# Editing a nanobody against a head-tail adaptor protein

The target is a head-tail adaptor protein from the Rhizobium/Agrobacterium group. Its modelled binding site consists mainly of strands and adjoining loops, where hydrophobic side chains lie among small polar residues and arginines. The binder is a 123-residue nanobody (VHH).

Target sequence: MTGGGDLRRSFGFWKPTDSNDGFGTVIPGAGPPALQFTTAGRFRVLNGDEIFLNGVVSGTRMVEVTIRMQPKSKGVNTTWFMRDTRDNRRYNIKLMTPSEKGDFISFRAEEGKP

Starting nanobody: QVQLQESGGGLVQAGGSLRLSCTTSGLTSSILLLSWFRQAPGEEREFVGAIITGTGSTDYADSVKGRFTISRDNAKNTFYLQMNSLKTEDTAVYYCAAFVASPYSYDYAQTYWGQGTQVTVSS

Modelled complex:
């Protein structure tokens, strides 16, 4: 159950940017990531049953981050990543699920390289 | 390298106000996010609020919204936490933090921390 008081961490949401190969060709996602916004969030490490993802078995840590639905979160997609602003841990977004009431949105994410 | 120094902590009565300052130095043009965190004894360090340096966009923990405000003075390389309507549960060590992009890797960032300043709210 998520209430506003449970959002005790902070996450920065980073968007990939494009780069250029020096010959006029755009290379999608190869540019520096850009920090778009930060927001308070709830953090939860997924249990073993929750980690099973259609036959994918990984040594990586899977997490759920829940934030309030807000205008700045509406552009987020699975090419973005989050960083916990306390410890700099990176979480690559895999799935986004709005709450039934639409007041929160949850991100299931895989812990990435630092 | 970025160095941070907090100041302005102290003892204040419940309902009172206090302003914390965080002075930044070093490679401050690399700072992407300036944040305040706090930690009470026996608890995890928790988020209070942050400002994105490029946009000025702010965000706050629900427990402090409407009472705390972050602002910046770029000429002094200083950002502030204005704390109003203080409660005894606001008692903690307050830390400022700077989130910096690595000059050698665009997808890697480093957080620098101040040493903390004590805020004590008496009833």
């Amino acid at each position: 159950m998520t209430g506003g008081g449970d959002l005790r961490r902070s996450f920065g949401f980073w968007k990939p940017t494009d780069s250029n190969d020096g010959f006029g060709t755009v290379i999608p996602g190869a540019g520096p990531p850009a920090l778009q916004f930060t927001t308070a969030g709830r953090f939860r490490v997924l249990n073993g049953d929750e980690i099973f993802l259609n036959g994918v078995v990984s040594g990586t840590r899977m997490v759920e981050v829940t934030i309030r639905m807000q205008p700045k979160s509406k552009g987020v997609n699975t090419t973005w990543f989050m960083r916990d602003t306390r410890d700099n841990r990176r979480y690559n977004i895999k799935l986004m699920t709005p709450s039934e009431k639409g007041d929160f949105i949850s991100f299931r994410a895989e812990e990435g390289k630092p | 390298q970025v160095q941070l120094q907090e100041s302005g902590g102290g003892l204040v009565q419940a309902g009172g106000s206090l302003r914390l300052s965080c002075t930044t130095s070093g490679l401050t043009s690399s700072i992407l996010l300036l944040s305040w965190f706090r930690q009470a004894p026996g608890e995890e360090r928790e988020f209070v609020g942050a400002i994105i340096t490029g946009t000025g966009s702010t965000d706050y923990a629900d427990s402090v919204k409407g009472r705390f405000t972050i602002s910046r003075d770029n000429a002094k390389n200083t950002f502030y936490l204005q704390m109003n309507s203080l409660k005894t549960e606001d008692t903690a060590v307050y830390y400022c933090a700077a989130f910096v992009a690595s000059p050698y890797s665009y997808d890697y960032a480093q957080t620098y921390w101040g040493q903390g300043t004590q805020v004590t709210v008496s009833s």

All structures and binding effects described here are computed, not measured. Numbering is sequential along each chain and follows no antibody scheme. Each mutant is made from, and compared with, the best design so far, called the incumbent.

## 1. Leu32 to Phe and Phe99 to His

Binder Leu32 in CDR1 and Phe99 in CDR3 both rest against target Trp14, and Phe99 also meets target Arg83 and Asn88. The mutant is predicted to impair binding and is dropped. It has no reliable modelled pose, so its contacts are unknown. Crowding or poorer packing around the tryptophan is plausible, but neither edit can be singled out.

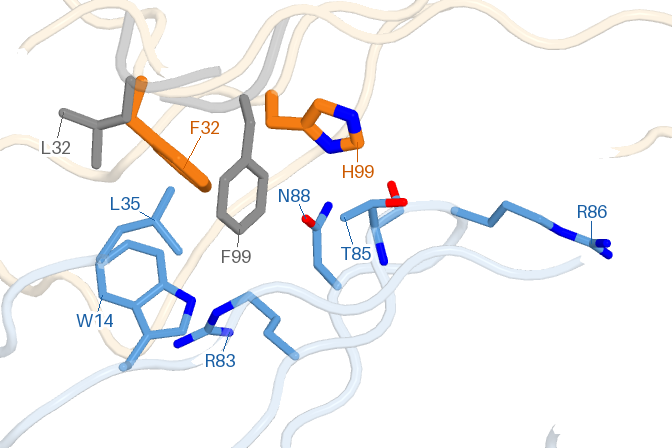
Leu32 to Phe and Phe99 to His near target Trp14, Arg83 and Asn88, with old side chains gray, new ones orange and target residues blue. Throughout, dashed lines are the polar contacts of just the one model drawn; the description keeps to bonds found in a majority of the models.

## 2. Asp59 to Lys

In CDR2, Asp59 lies against target Thr38 and Thr39 and hydrogen-bonds to the backbone of target Ala40. Lysine is predicted to diminish binding sharply, and the incumbent stays. The mutant cannot be placed with confidence. A likely cause is that lysine, longer and oppositely charged, cannot accept a hydrogen bond from a backbone amide.

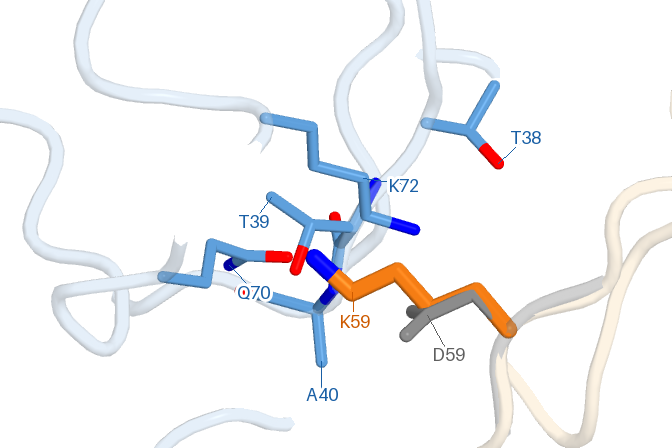
Asp59 to Lys, overlaid on the incumbent's pose, beside target Thr38, Thr39 and Ala40.

## 3. Leu33 to Glu and Ala50 to Ile

Leu33 in CDR1 contacts target Thr38 and Thr85, while Ala50 in CDR2 only grazes that same Thr38. The pair ranks worse and is not kept. No dependable complex emerges. Glutamate may bury a charge, or isoleucine may crowd the threonine.

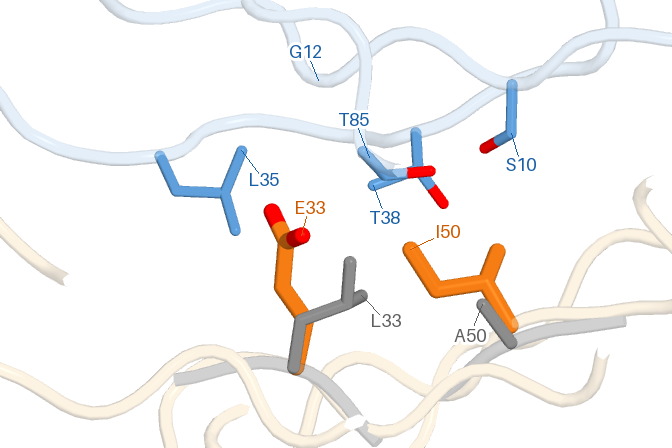
Leu33 to Glu and Ala50 to Ile, overlaid on the incumbent's pose, near target Ser10, Thr38 and Thr85.

## 4. Ile52 to Leu and Tyr106 to Ser

Ile52 in CDR2 sits against target Leu35 and Phe37, and Tyr106 in CDR3 against target Pro32 and Pro33. Together the edits are predicted to be damaging, and both are discarded. The resulting pose is uncertain. Serine gives up an aromatic ring suited to proline surfaces and leucine branches differently from isoleucine, so either could loosen the packing.

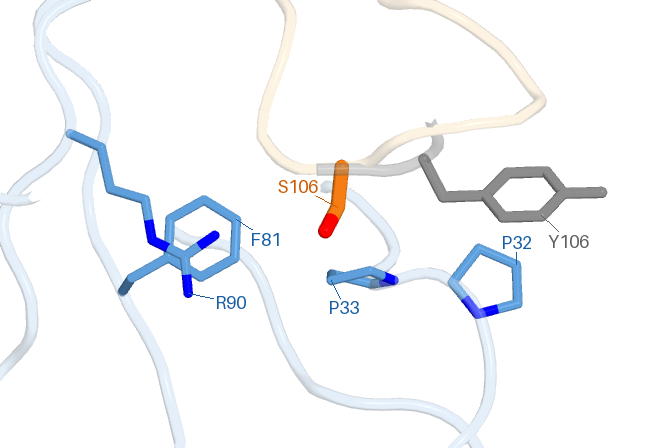
Tyr106 to Ser near target Pro32, Pro33, Phe81 and Arg90.

## 5. Ala50 to His and Thr111 to Gln

Binder Ala50 makes marginal contact with target Thr38, and Thr111 in CDR3 hydrogen-bonds to target Asn88. This mutant ranks far worse, leaving the incumbent in place. Without a trustworthy pose, the explanation is tentative: the histidine ring may not fit, or the longer glutamine may misplace its polar group.

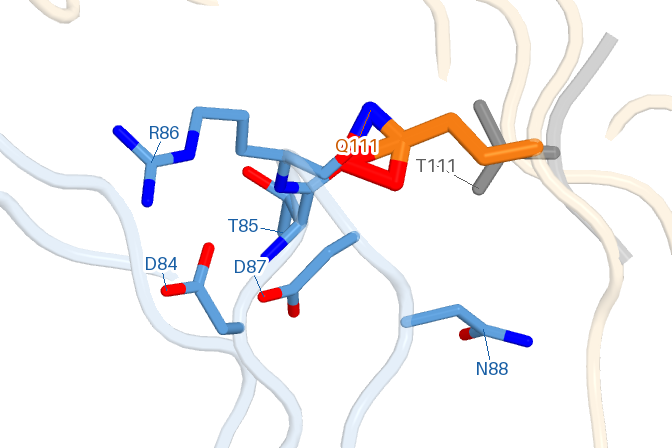
Thr111 to Gln beside target Thr85, Arg86 and Asn88.

## 6. Asp59 to Leu

Binder Asp59, which touches target Thr38 and Thr39 and bonds to the Ala40 backbone, becomes a nonpolar residue of similar shape. The edit is predicted to impair binding severely and is rejected. No convincing pose is found. Since lysine and leucine both fare badly, the loss of a hydrogen-bond acceptor is the simplest shared explanation.

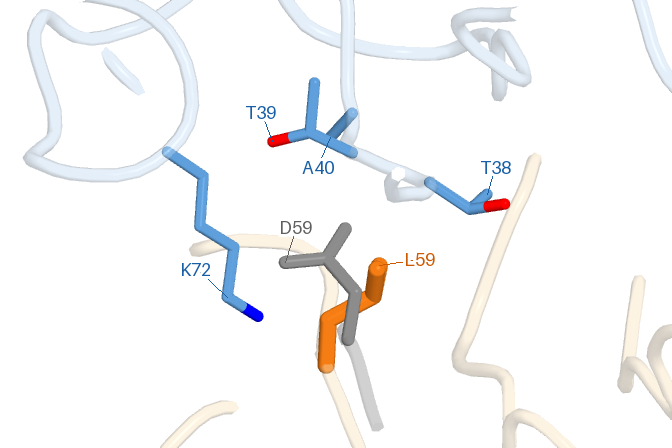
Asp59 to Leu beside target Thr38, Thr39 and Ala40.

## 7. Ser57 to Gln and Phe99 to Asn

Ser57 in CDR2 just reaches target Lys72, while binder Phe99 lies against target Trp14, Arg83 and Asn88. The combination is predicted to improve binding and becomes the incumbent.

Asn99 hydrogen-bonds to the backbone of target Thr85, and binder Thr111 trades its bond to target Asn88 for one to that same backbone. Gln57 only brushes target Phe37 and Lys72. The new polar contacts may outweigh the lost aromatic packing, although neither edit is tested alone.

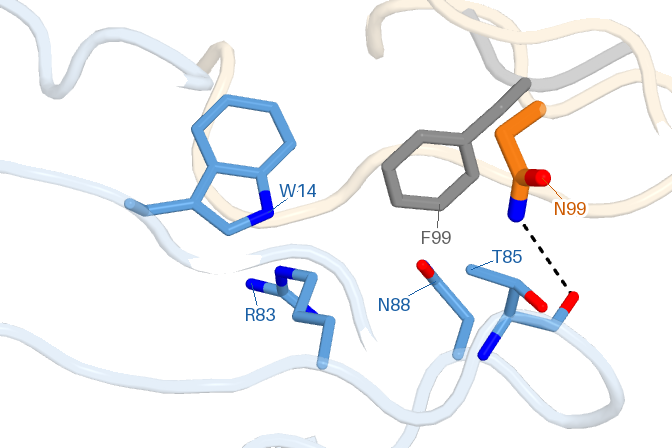
Phe99 to Asn among target Trp14, Arg83, Thr85 and Asn88.

## 8. Ala50 to Asn

The methyl group of binder Ala50 scarcely meets target Thr38. Asparagine is predicted to boost binding greatly and is carried forward. It hydrogen-bonds to target Ser10 and Thr38 and also rests against the threonine. A compact amide appears to match these hydroxyl-bearing residues in both reach and chemistry. Isoleucine and histidine may fit less well, but each came with a second edit.

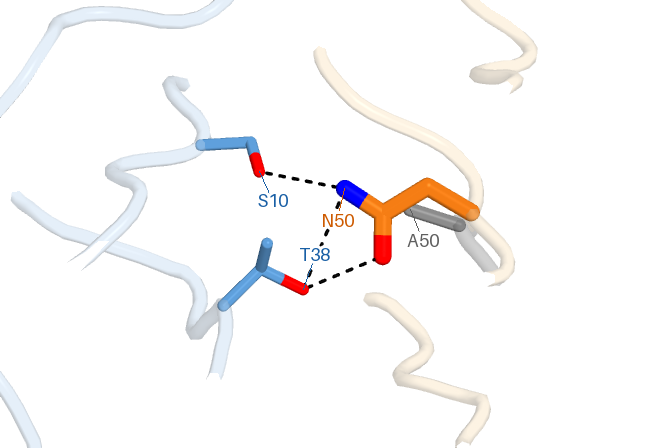
Ala50 to Asn beside target Ser10 and Thr38.

## 9. Leu33 to Ile and Tyr108 to Asp

Binder Leu33 touches target Thr38 and Thr85, and Tyr108 in CDR3 leans on target Pro114. The mutant ranks better, and both edits enter the incumbent.

Ile33 now contacts target Leu35 and Thr38, whereas Asp108 only skims target Arg83 and Asn88. Elsewhere, binder Gln57 gains a hydrogen bond to the target Thr38 backbone, Thr111 settles against target Arg86, and Asp59 loses contact with target Thr38. Isoleucine's branching may suit this strand better, though this mutant alone cannot separate the edits.

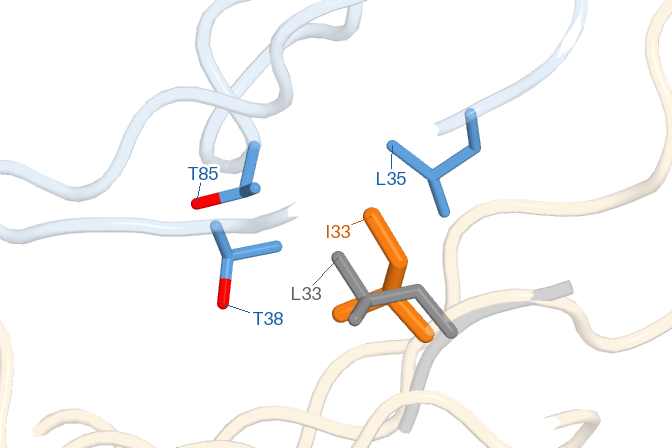
Leu33 to Ile near target Leu35, Thr38 and Thr85.

## 10. Ile52 to Gly and Asp59 to Trp

Binder Ile52 covers target Leu35, Phe37 and Thr38, while Asp59 touches target Thr39 and bonds to the Ala40 backbone. These edits are predicted to be highly damaging and are dropped. The complex cannot be modelled reliably. Glycine removes a hydrophobic side chain and tryptophan replaces a small acceptor with a bulky ring, so both may contribute.

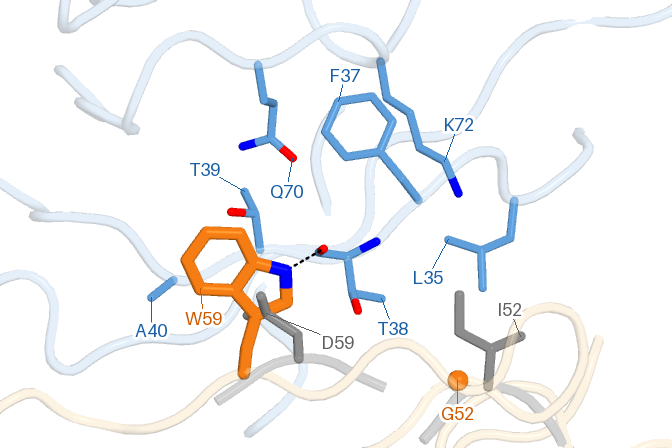
Ile52 to Gly and Asp59 to Trp along target Leu35, Phe37, Thr38, Thr39 and Ala40.

## 11. Thr111 to Ser

In the incumbent, Thr111 hydrogen-bonds to the backbone of target Thr85, Arg86 and Asn88 and lies against Arg86. Serine is predicted to be tolerated, with no gain, so threonine stays. Ser111 makes only faint contact with this segment, but binder Glu46 gains a salt bridge to target Arg8 and Asp59 regains contact with target Thr38. These gains may offset the local loss.

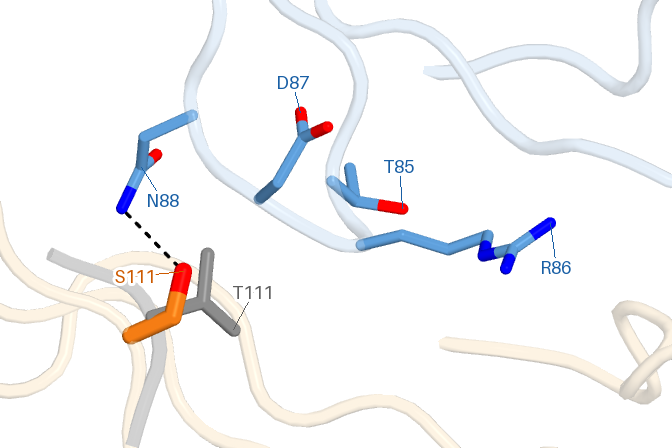
Thr111 to Ser beside target Thr85, Arg86, Asp87 and Asn88.

## 12. Asp108 to Tyr

Binder Asp108, at the fringe of target Arg83 and Asn88, reverts to the starting residue. The mutant ranks about the same and is not adopted. Tyr108 rests on target Arg83, while binder Thr111 loses its packing against target Arg86. The indifference to this reversion suggests that Leu33 to Ile supplies the gain in mutant 9.

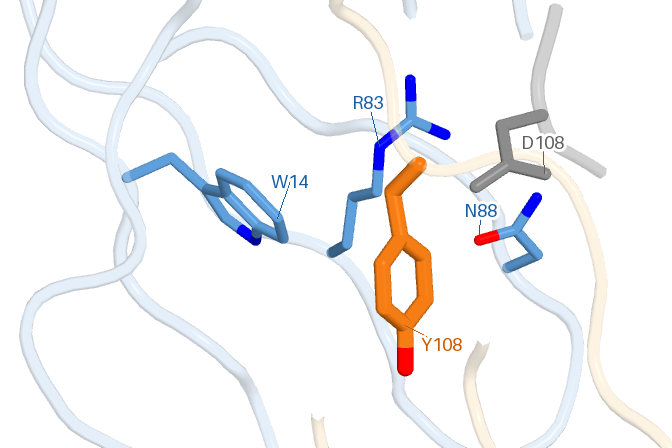
Asp108 to Tyr near target Trp14, Arg83 and Asn88, with the incumbent overlaid on the mutant's pose.

## 13. Tyr104 to Phe

Tyr104 in CDR3 has no persistent contact with the target. Removing its hydroxyl leaves predicted binding essentially unchanged, and the incumbent stands. Phe104 likewise finds no steady partner. Binder Gln57 loses its bond to the target Thr38 backbone, which suggests that this bond is dispensable.

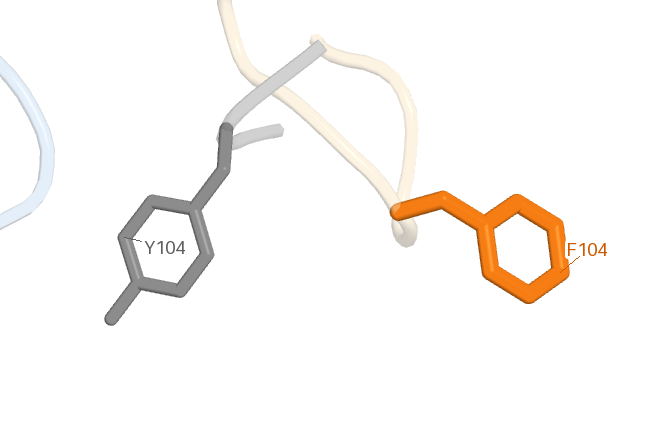
Tyr104 to Phe, with the incumbent overlaid on the mutant's pose and no target residue near enough to draw.

## 14. Tyr104 to Ile and Gln110 to Phe

Within CDR3, Tyr104 lacks a stable target contact and Gln110 lightly touches target Asn88. The pair is predicted to diminish binding greatly and is discarded.

Each new residue engages the target as little as its predecessor. Binder Gln57 again loses its backbone bond, yet binder Phe37 gains contact with target Ser10, and Asp59 and Thr111 gain hydrogen bonds to target Thr39 and Asn88, respectively. These contacts do not explain the decline. One possibility is that either edit disturbs the conformation of CDR3.

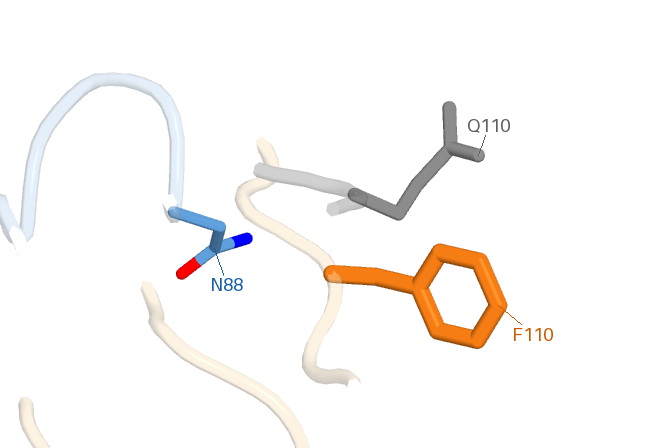
Gln110 to Phe beside target Asn88.

## 15. Ile33 to Ser

Binder Ile33 nestles against target Leu35 and Thr38. With serine the design ranks far worse, so isoleucine remains. Ser33 hardly reaches target Leu35, binder Asn50 loses its hydrogen bonds to target Ser10 and Thr38, and Ile52 loses contact with that threonine. A new bond from binder Asp59 to target Thr39 evidently does not compensate. Ile33 probably both supplies hydrophobic contact and helps seat CDR2 on the target.

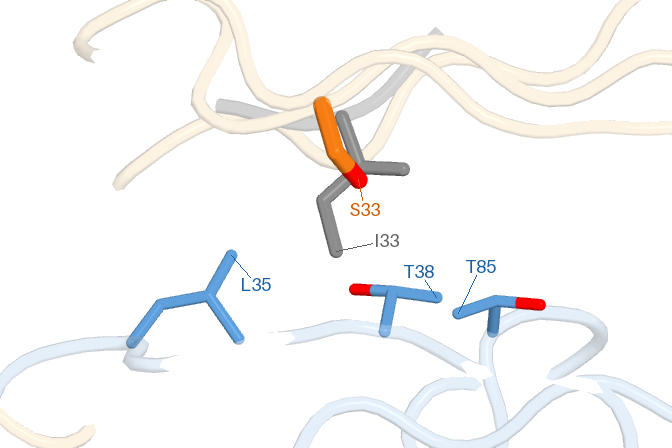
Ile33 to Ser near target Leu35, Thr38 and Thr85.

## 16. Asp108 to Tyr and Gln110 to Asn

Binder Asp108 grazes target Arg83 and Asn88, and Gln110 grazes the latter. The edits are predicted to be tolerated but bring no advantage, and neither is kept. Tyr108 holds no consistent target contact, and Asn110 stays at the edge of target Asn88. Both positions appear peripheral to the interface.

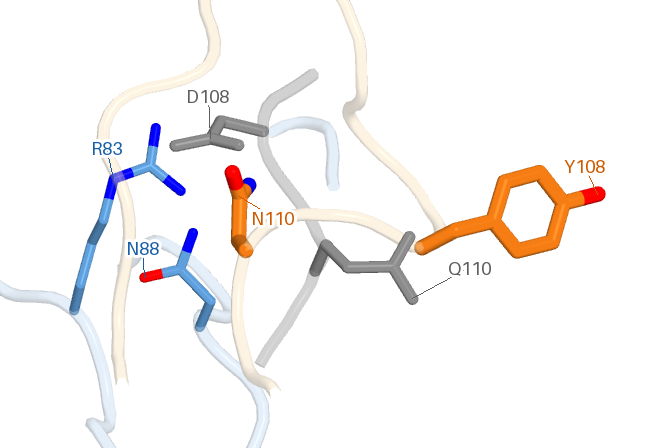
Asp108 to Tyr and Gln110 to Asn near target Arg83 and Asn88, with the incumbent overlaid on the mutant's pose.

## The best design and what the predictions favor

The best design is mutant 9, which carries Leu33 to Ile, Ala50 to Asn, Ser57 to Gln, Phe99 to Asn and Tyr108 to Asp. It ranks far better than the starting nanobody, and its interface is predicted with confidence.

Final sequence: QVQLQESGGGLVQAGGSLRLSCTTSGLTSSILILSWFRQAPGEEREFVGNIITGTGQTDYADSVKGRFTISRDNAKNTFYLQMNSLKTEDTAVYYCAANVASPYSYDDAQTYWGQGTQVTVSS

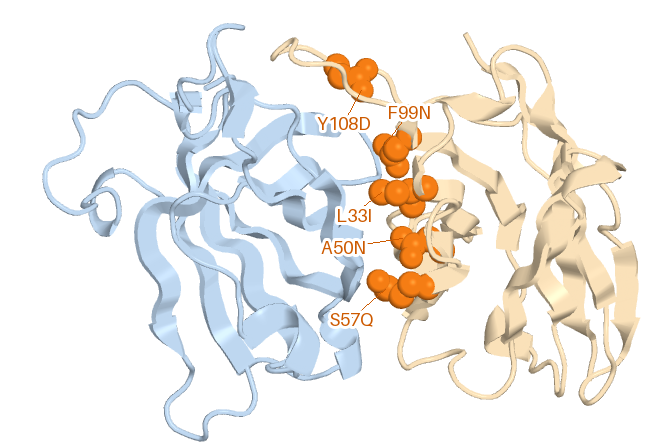
The final complex, with the target pale blue, the binder pale orange and side chains that differ from the start as orange spheres.

The predictions favor a binder that surrounds target Thr38 with both hydrophobic and short polar side chains. Binder position 33 does best with a branched hydrophobic residue, isoleucine, against target Leu35 and Thr38. Position 50 favors asparagine, bonding to target Ser10 and Thr38, and position 59 favors aspartate, bonding to the target Ala40 backbone. Ile52 adds nonpolar contact with target Leu35 and Phe37, though it is never edited alone.

Around target Thr85 and Arg86, the favored design reaches the backbone through the small polar residues Asn99 and Thr111, with serine tolerated at 111. Untested framework residues complete the modelled interface: binder Phe37, Glu44 and Trp113 engage target Arg86, Phe47 lies along target Arg8 to Ser10, and Asp62 pairs with target Arg68. Binder position 108 accepts aspartate or tyrosine, and 104 accepts tyrosine or phenylalanine.

The predictions most clearly disfavor serine at binder position 33 and a positive or nonpolar replacement for Asp59. On the weaker evidence of paired edits, they also argue against a charge at 33, isoleucine or histidine at 50, removing the side chain at 52, and combining isoleucine at 104 with phenylalanine at 110.